Researcher: An arginine on one strand of the target, a RelE/ParE family type II toxin from Bradyrhizobium, meets our nanobody's CDR3 through charge, packing and hydrogen bonding.

The target is: MRPKLKSRRLGPNTACEYRYTLPALADLDSILTYISATSPQGAERVQRRIRDVIALLLVQPEIGLRTDDPDIRRLTTTPHPFLIFFEIGNQEIIIHAIRHGARDPGGMPCARDPV

The starting nanobody, numbered sequentially rather than by antibody convention, is: QVQLVESGGGLVQPGGSLRLSCAASGSISSIEGIGWYRQAPGKQRELVAHITSGGRTDYADSVKGRFTISRDNAKNTVYLQMNSLKPEDTAVYYCNEAERIPSRRGYYYEPLGDSWGQGTQVTVSS

The predicted pose of the binder on its target:
Amino acid sequence: MRPKLKSRRLGPNTACEYRYTLPALADLDSILTYISATSPQGAERVQRRIRDVIALLLVQPEIGLRTDDPDIRRLTTTPHPFLIFFEIGNQEIIIHAIRHGARDPGGMPCARDPV
Amino acid sequence: QVQLVESGGGLVQPGGSLRLSCAASGSISSIEGIGWYRQAPGKQRELVAHITSGGRTDYADSVKGRFTISRDNAKNTVYLQMNSLKPEDTAVYYCNEAERIPSRRGYYYEPLGDSWGQGTQVTVSS
């Protein structure tokens, strides 16, 4: 049997994996569909940025701000302001929700960027 | 955009009642959720009650059975009826838009933005 190459051995304070809840997947799909209606390349950049931010949470989950719910932390992405609500579980990061921080044309990623 | 203004606070004896009002500068029919929060001196602001545009309500455990949140879309106002008041209910009360965020044990209510009103003081004392 061959071991899977995606596994990483991390220290005891570092999450090993992440997952989306079903509501969080629905949030992500809604956000990307909305952006893609005017900028498919903008949607790809947002998806990649969200993935990169989650990868950072796997190493440094404390960059997320505490909320009033002891299980939930919040992180804002840049330059496209999305709010990621997540939980630090046993060796995993659980993404509970993703919300859009702004909806005006100036807040839309890549609305003016050439592709 | 829609500004929310709190009123109706005051001084009341333990066991008394008050009704707080959260009046909007515009229509509340498009606001998905409104929450009442409170902050006692030296403590973090905490959610007290929440109501959705569809009328679903949720309450902090400490106020269940004593407080009732309601909305009147025609008056663009959300109310918090507070009965059986206790000294620990003493705080400044604020209303704000609040999104319902799924969590493992139910919902967390995220206030929208950093713009809070002046609030309304509720003092429960003999």

Modeller: That is target Arg99. Every structure and binding outcome here is computed, not measured.

Researcher: Tell me whether Arg105Lys in CDR3 affects binding.

Modeller: It isn't predicted to, so the starting design remains the current lead. Arginine forms a salt bridge with target Asp71, while lysine only grazes it, suggesting the bridge contributes little.

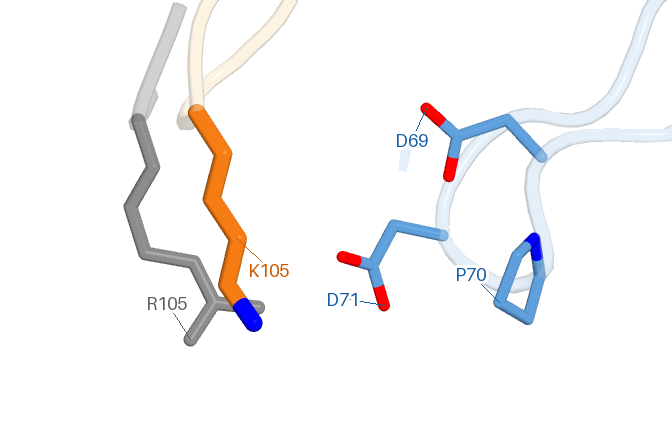
Arg105Lys, old side chain gray and new orange, with target Asp69, Pro70 and Asp71 in blue. Dashes in these pictures mark polar contacts in a single prediction; the description keeps to bonds found in a majority of the models.

Researcher: What's the verdict on Ser103Gly in the same loop?

Modeller: Unfavorable: much weaker predicted binding, so serine stays. It rests against target Ile72, whereas the glycine mutant cannot be placed reliably. Added loop flexibility may be responsible.

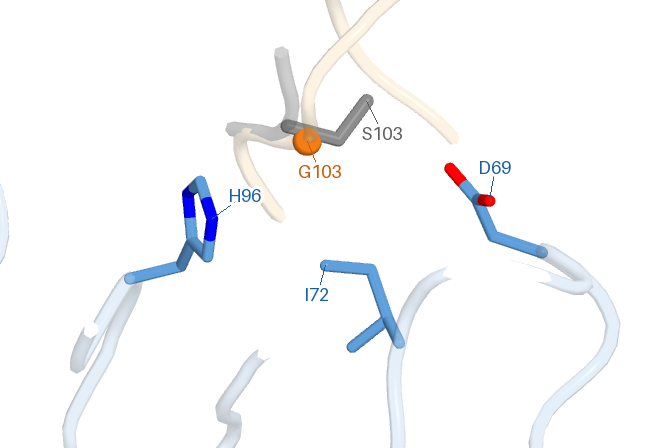
Ser103Gly beside target Asp69, Ile72 and His96.

Researcher: True or false: the CDR3 mutant Tyr108His binds less tightly than the current lead.

Modeller: False; it is predicted to bind far more tightly and becomes the current lead. Tyrosine lies against target Thr67, Asp69 and Phe85, histidine against Asp68 and Asp69. Binder Glu110 now reaches target Thr67 and hydrogen-bonds to the Asp68 backbone, despite their like charges, while binder Pro102 eases off target Pro23. The smaller ring may let CDR3 settle against this acidic loop.

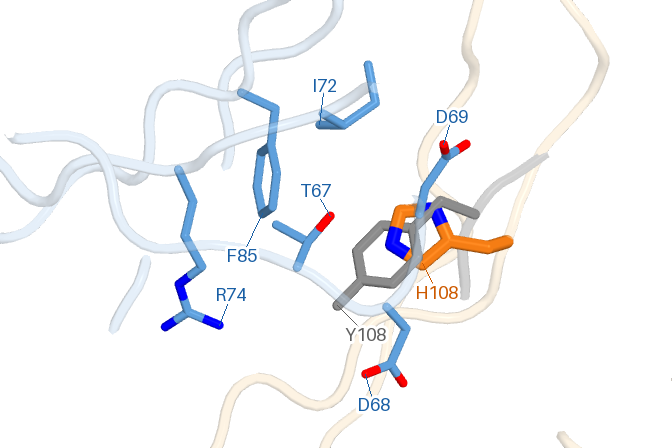
Tyr108His with target Thr67, Asp68, Asp69 and Phe85.

Researcher: What would you anticipate from Glu99Ala+Ser103Asn+Tyr109Val, all in CDR3?

Modeller: A predicted improvement, and all three carry forward. Alanine gives up the salt bridge to target Arg99, but the pose shifts and binder Glu32 takes it over, while binder Asp114 pairs with target Arg74. Asparagine keeps serine's current contacts, a hydrogen bond to target Asp69 and packing against Ile72. Position 109 only brushes target Asp68 either way. No single mutation can be credited.

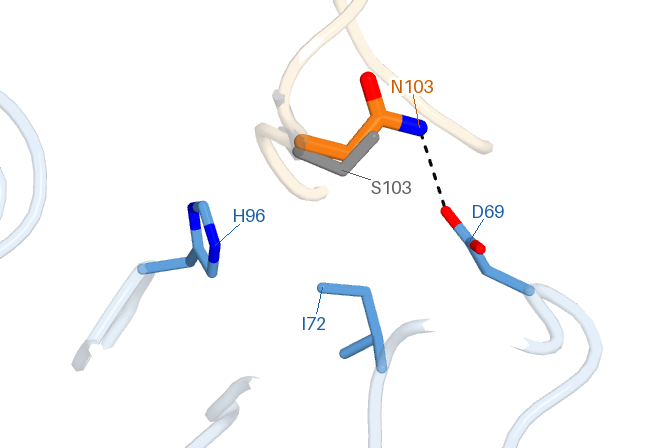
Ser103Asn with target Asp69, Ile72 and His96.

Researcher: Would Asn103Tyr bind more weakly than the current lead, or more strongly?

Modeller: Far more weakly, by prediction. Tyrosine keeps the hydrogen bond to target Asp69 and reaches His96. However, binder Arg104 loses packing against target Glu87 and pairs with Asp71, and binder Asp114 loses its bridge. The ring may displace the surrounding loop.

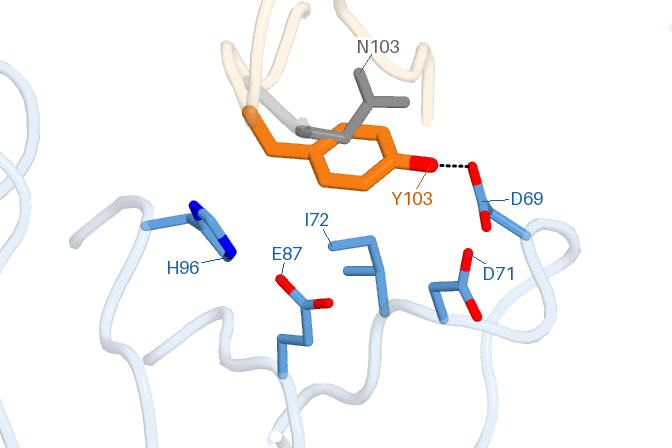
Asn103Tyr among target Asp69, Asp71, Ile72, Glu87 and His96.

Researcher: Tell me whether Asn103His affects binding.

Modeller: It seems to: modelled binding weakens sharply, so asparagine stays. Histidine also keeps the hydrogen bond and reaches target His96, and binder Arg104 again trades packing against target Glu87 for a bridge to Asp71. Both rings appear too bulky here, despite making extra contacts.

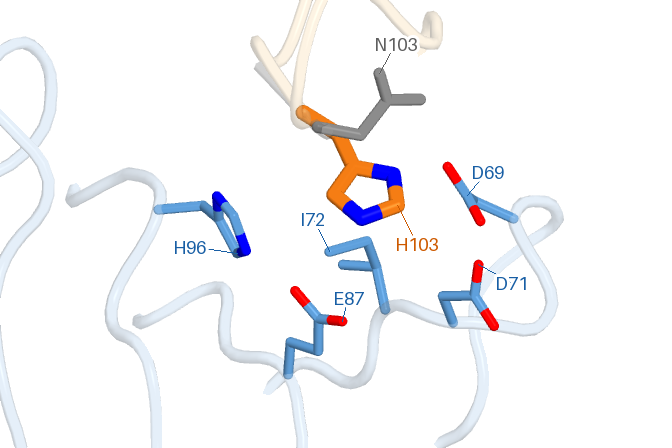
Asn103His among target Asp69, Asp71, Ile72, Glu87 and His96.

Researcher: What's the verdict on neighboring Pro102Gln?

Modeller: Unfavorable: much weaker computed binding. Proline only skims target Pro23 and the strand around His96, while glutamine presses against Pro23. Binder Ile101, though, loses its packing against target Arg99. Proline, which stays, probably matters by shaping the loop.

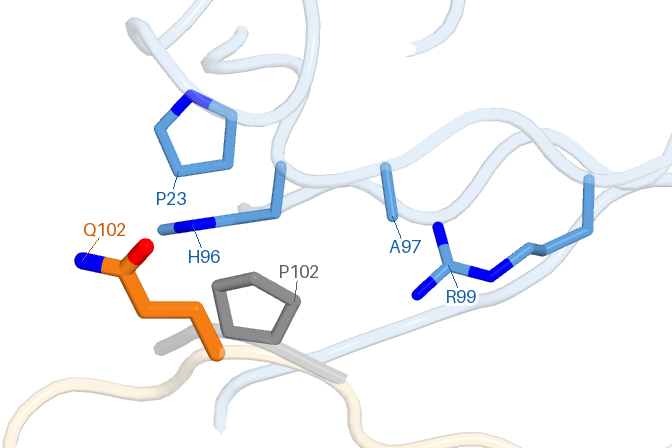
Pro102Gln near target Pro23, His96, Ala97 and Arg99.

Researcher: True or false: His108Phe binds less tightly than the current lead.

Modeller: False; predicted binding is tighter, making this the current lead. Phenylalanine keeps the contacts with target Asp68 and Asp69 and adds Thr67 and Ile72. A nonpolar ring plausibly suits their methyl groups, outweighing the lost bridge from binder Asp114 to target Arg74.

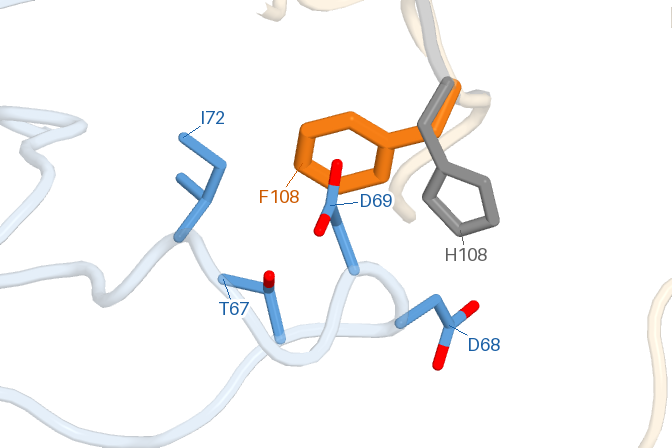
His108Phe with target Thr67, Asp68, Asp69 and Ile72.

Researcher: What would you anticipate from Glu32Tyr+Arg100Pro+Arg104Lys, spanning CDR1 and CDR3?

Modeller: A predicted decline, so none is kept. Tyrosine touches target Arg99 and hydrogen-bonds to the His100 backbone, but forfeits glutamate's salt bridge. Proline preserves the backbone hydrogen bond to target Arg99, and lysine the bridge to Glu87. The pose shifts, and binder Asn103 leaves target Ile72. The lost charge pair is a suspect, though not isolated here.

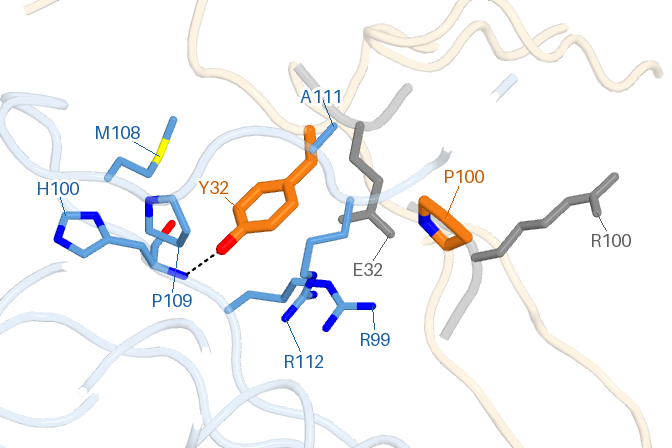
Glu32Tyr+Arg100Pro near target Arg99, His100 and Arg112.

Researcher: Would Phe108Tyr bind more weakly or more strongly?

Modeller: Probably neither; the predictions are roughly equal, and phenylalanine stays. Tyrosine keeps the same packing and adds a hydrogen bond to target Thr67, while binder Arg105 pairs with target Asp71. Tyrosine trails histidine in the starting design yet matches phenylalanine here, so the preference may depend on the intervening mutations and shifted pose.

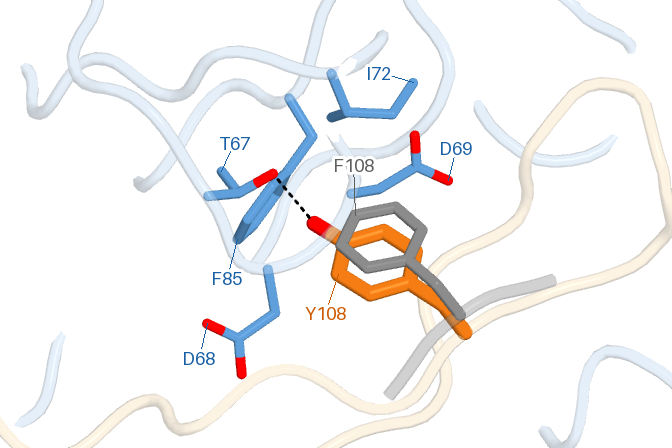
Phe108Tyr with target Thr67, Asp68, Asp69, Ile72 and Phe85.

Researcher: Tell me whether Asp114Asn, late in CDR3, affects binding.

Modeller: It doesn't appear to in the predictions, and it isn't kept. Either side chain merely brushes target Ala102. With the bridge to target Arg74 already gone, the charge seems dispensable.

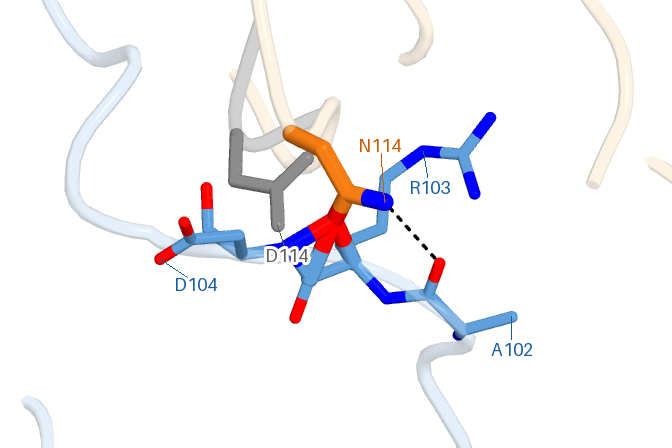
Asp114Asn near target Ala102, Arg103 and Asp104.

Researcher: What's the verdict on nearby Leu112Thr?

Modeller: Indifferent: no real change in computed binding, so leucine stays. Both residues sit against target Leu83, and threonine's methyl group may supply enough nonpolar surface.

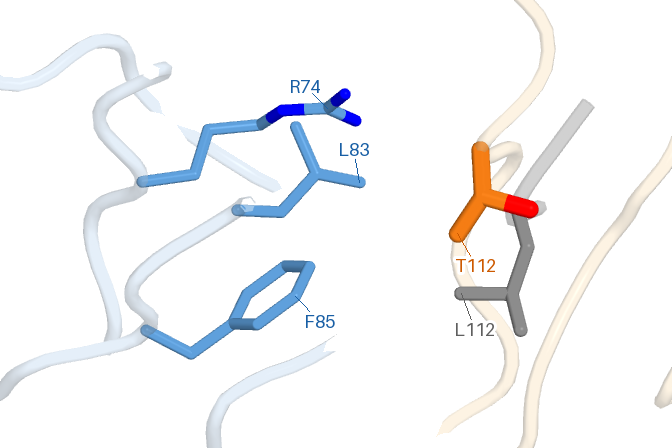
Leu112Thr beside target Arg74, Leu83 and Phe85.

Researcher: True or false: Glu32Phe binds less tightly than the current lead.

Modeller: True, according to the prediction, so glutamate stays. Phenylalanine abandons target Arg99 for His100, Ala102 and Arg112, and binder Asn103 again leaves target Ile72. This single mutation strengthens the inference that the salt bridge is worth more than aromatic contacts nearby.

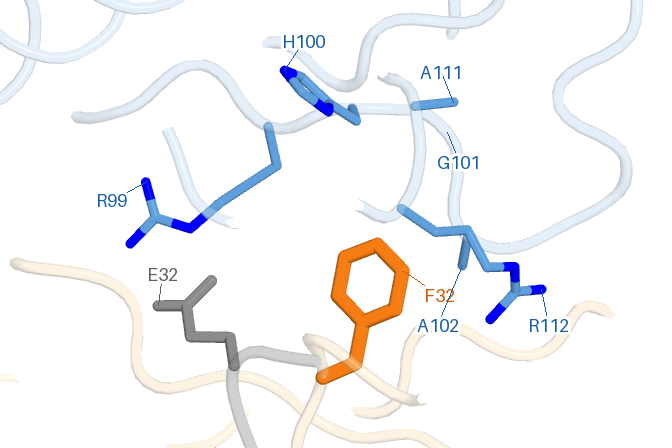
Glu32Phe with target Arg99, His100, Ala102 and Arg112.

Researcher: What would you anticipate from Ile101Thr in CDR3?

Modeller: A steep predicted decline, so isoleucine stays. It spans target Phe85 and Arg99, whereas threonine holds only Phe85, and binder Glu32 also loses packing against that arginine. The larger nonpolar side chain probably helps seat it.

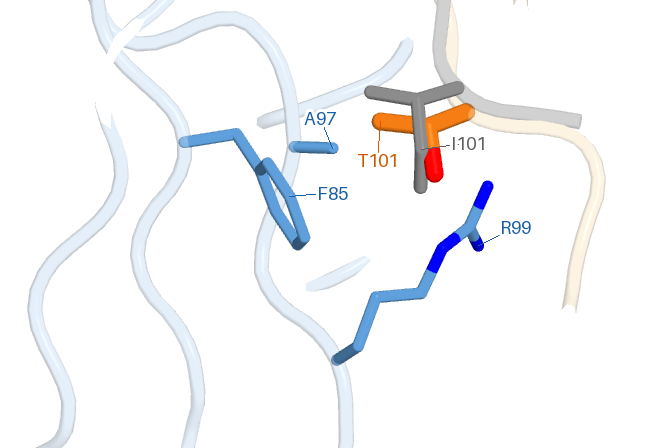
Ile101Thr with target Phe85, Ala97 and Arg99.

Researcher: Would Phe108Gly bind more weakly or more strongly?

Modeller: More weakly, by prediction, so the ring stays. Glycine makes no lasting contact where phenylalanine covers the target's acidic loop and Ile72. The pose shifts, and binder Glu110 and Pro111 lose their bonds to target Arg74. New packing by binder Ile101 and Leu112 apparently cannot compensate.

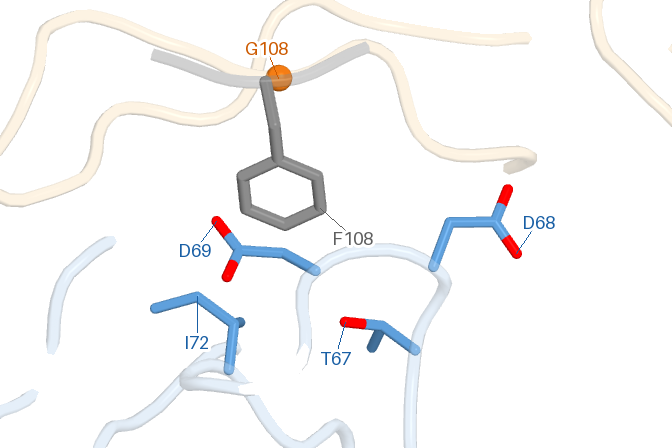
Phe108Gly with target Thr67, Asp68, Asp69 and Ile72.

Researcher: Tell me whether Arg104Thr in CDR3 affects binding.

Modeller: It isn't expected to, and arginine stays. Threonine loses the salt bridge to target Glu87, only grazing that residue and His96, but also removes a positive charge near target Arg19. The two effects may cancel.

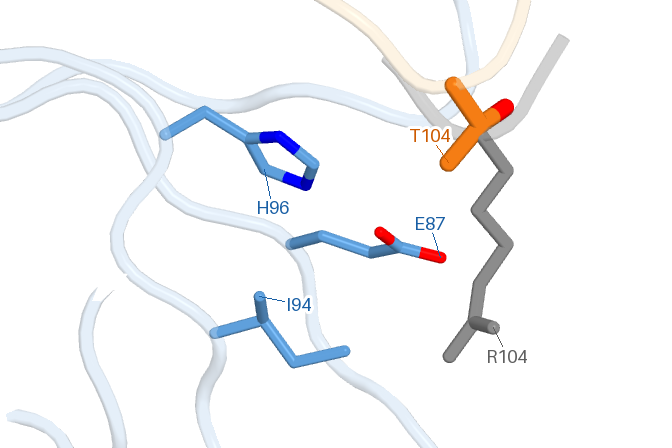
Arg104Thr near target Glu87, Ile94 and His96.

Researcher: Which design comes out best?

Modeller: Glu99Ala+Ser103Asn+Tyr108Phe+Tyr109Val, with a confidently modelled interface and far better predicted binding than the start.

Its sequence is: QVQLVESGGGLVQPGGSLRLSCAASGSISSIEGIGWYRQAPGKQRELVAHITSGGRTDYADSVKGRFTISRDNAKNTVYLQMNSLKPEDTAVYYCNEAARIPNRRGYFVEPLGDSWGQGTQVTVSS

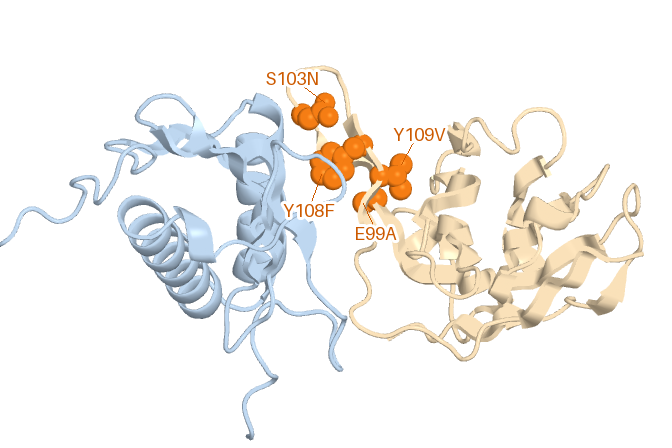
The whole final complex, target pale blue and binder pale orange, with side chains that differ from the start as orange spheres.

Researcher: So what does this target want from a binder?

Modeller: The predictions favor surrounding target Arg99 with an acid at binder position 32, a backbone hydrogen bond from 100, and a nonpolar isoleucine at 101 that also meets target Phe85. They favor proline at binder 102 and a compact polar residue at 103, asparagine or serine, facing target Asp69 and Ile72. In the final setting, phenylalanine or tyrosine at binder 108 covers the acidic loop, while binder Glu110 and the Pro111 backbone hold target Arg74.

Binder positions 104, 105, 112 and 114 tolerate the single mutations tried. The predictions argue against glycine at 103 or 108, aromatic rings at 32 or 103, threonine at 101 and glutamine at 102, even where these add contacts.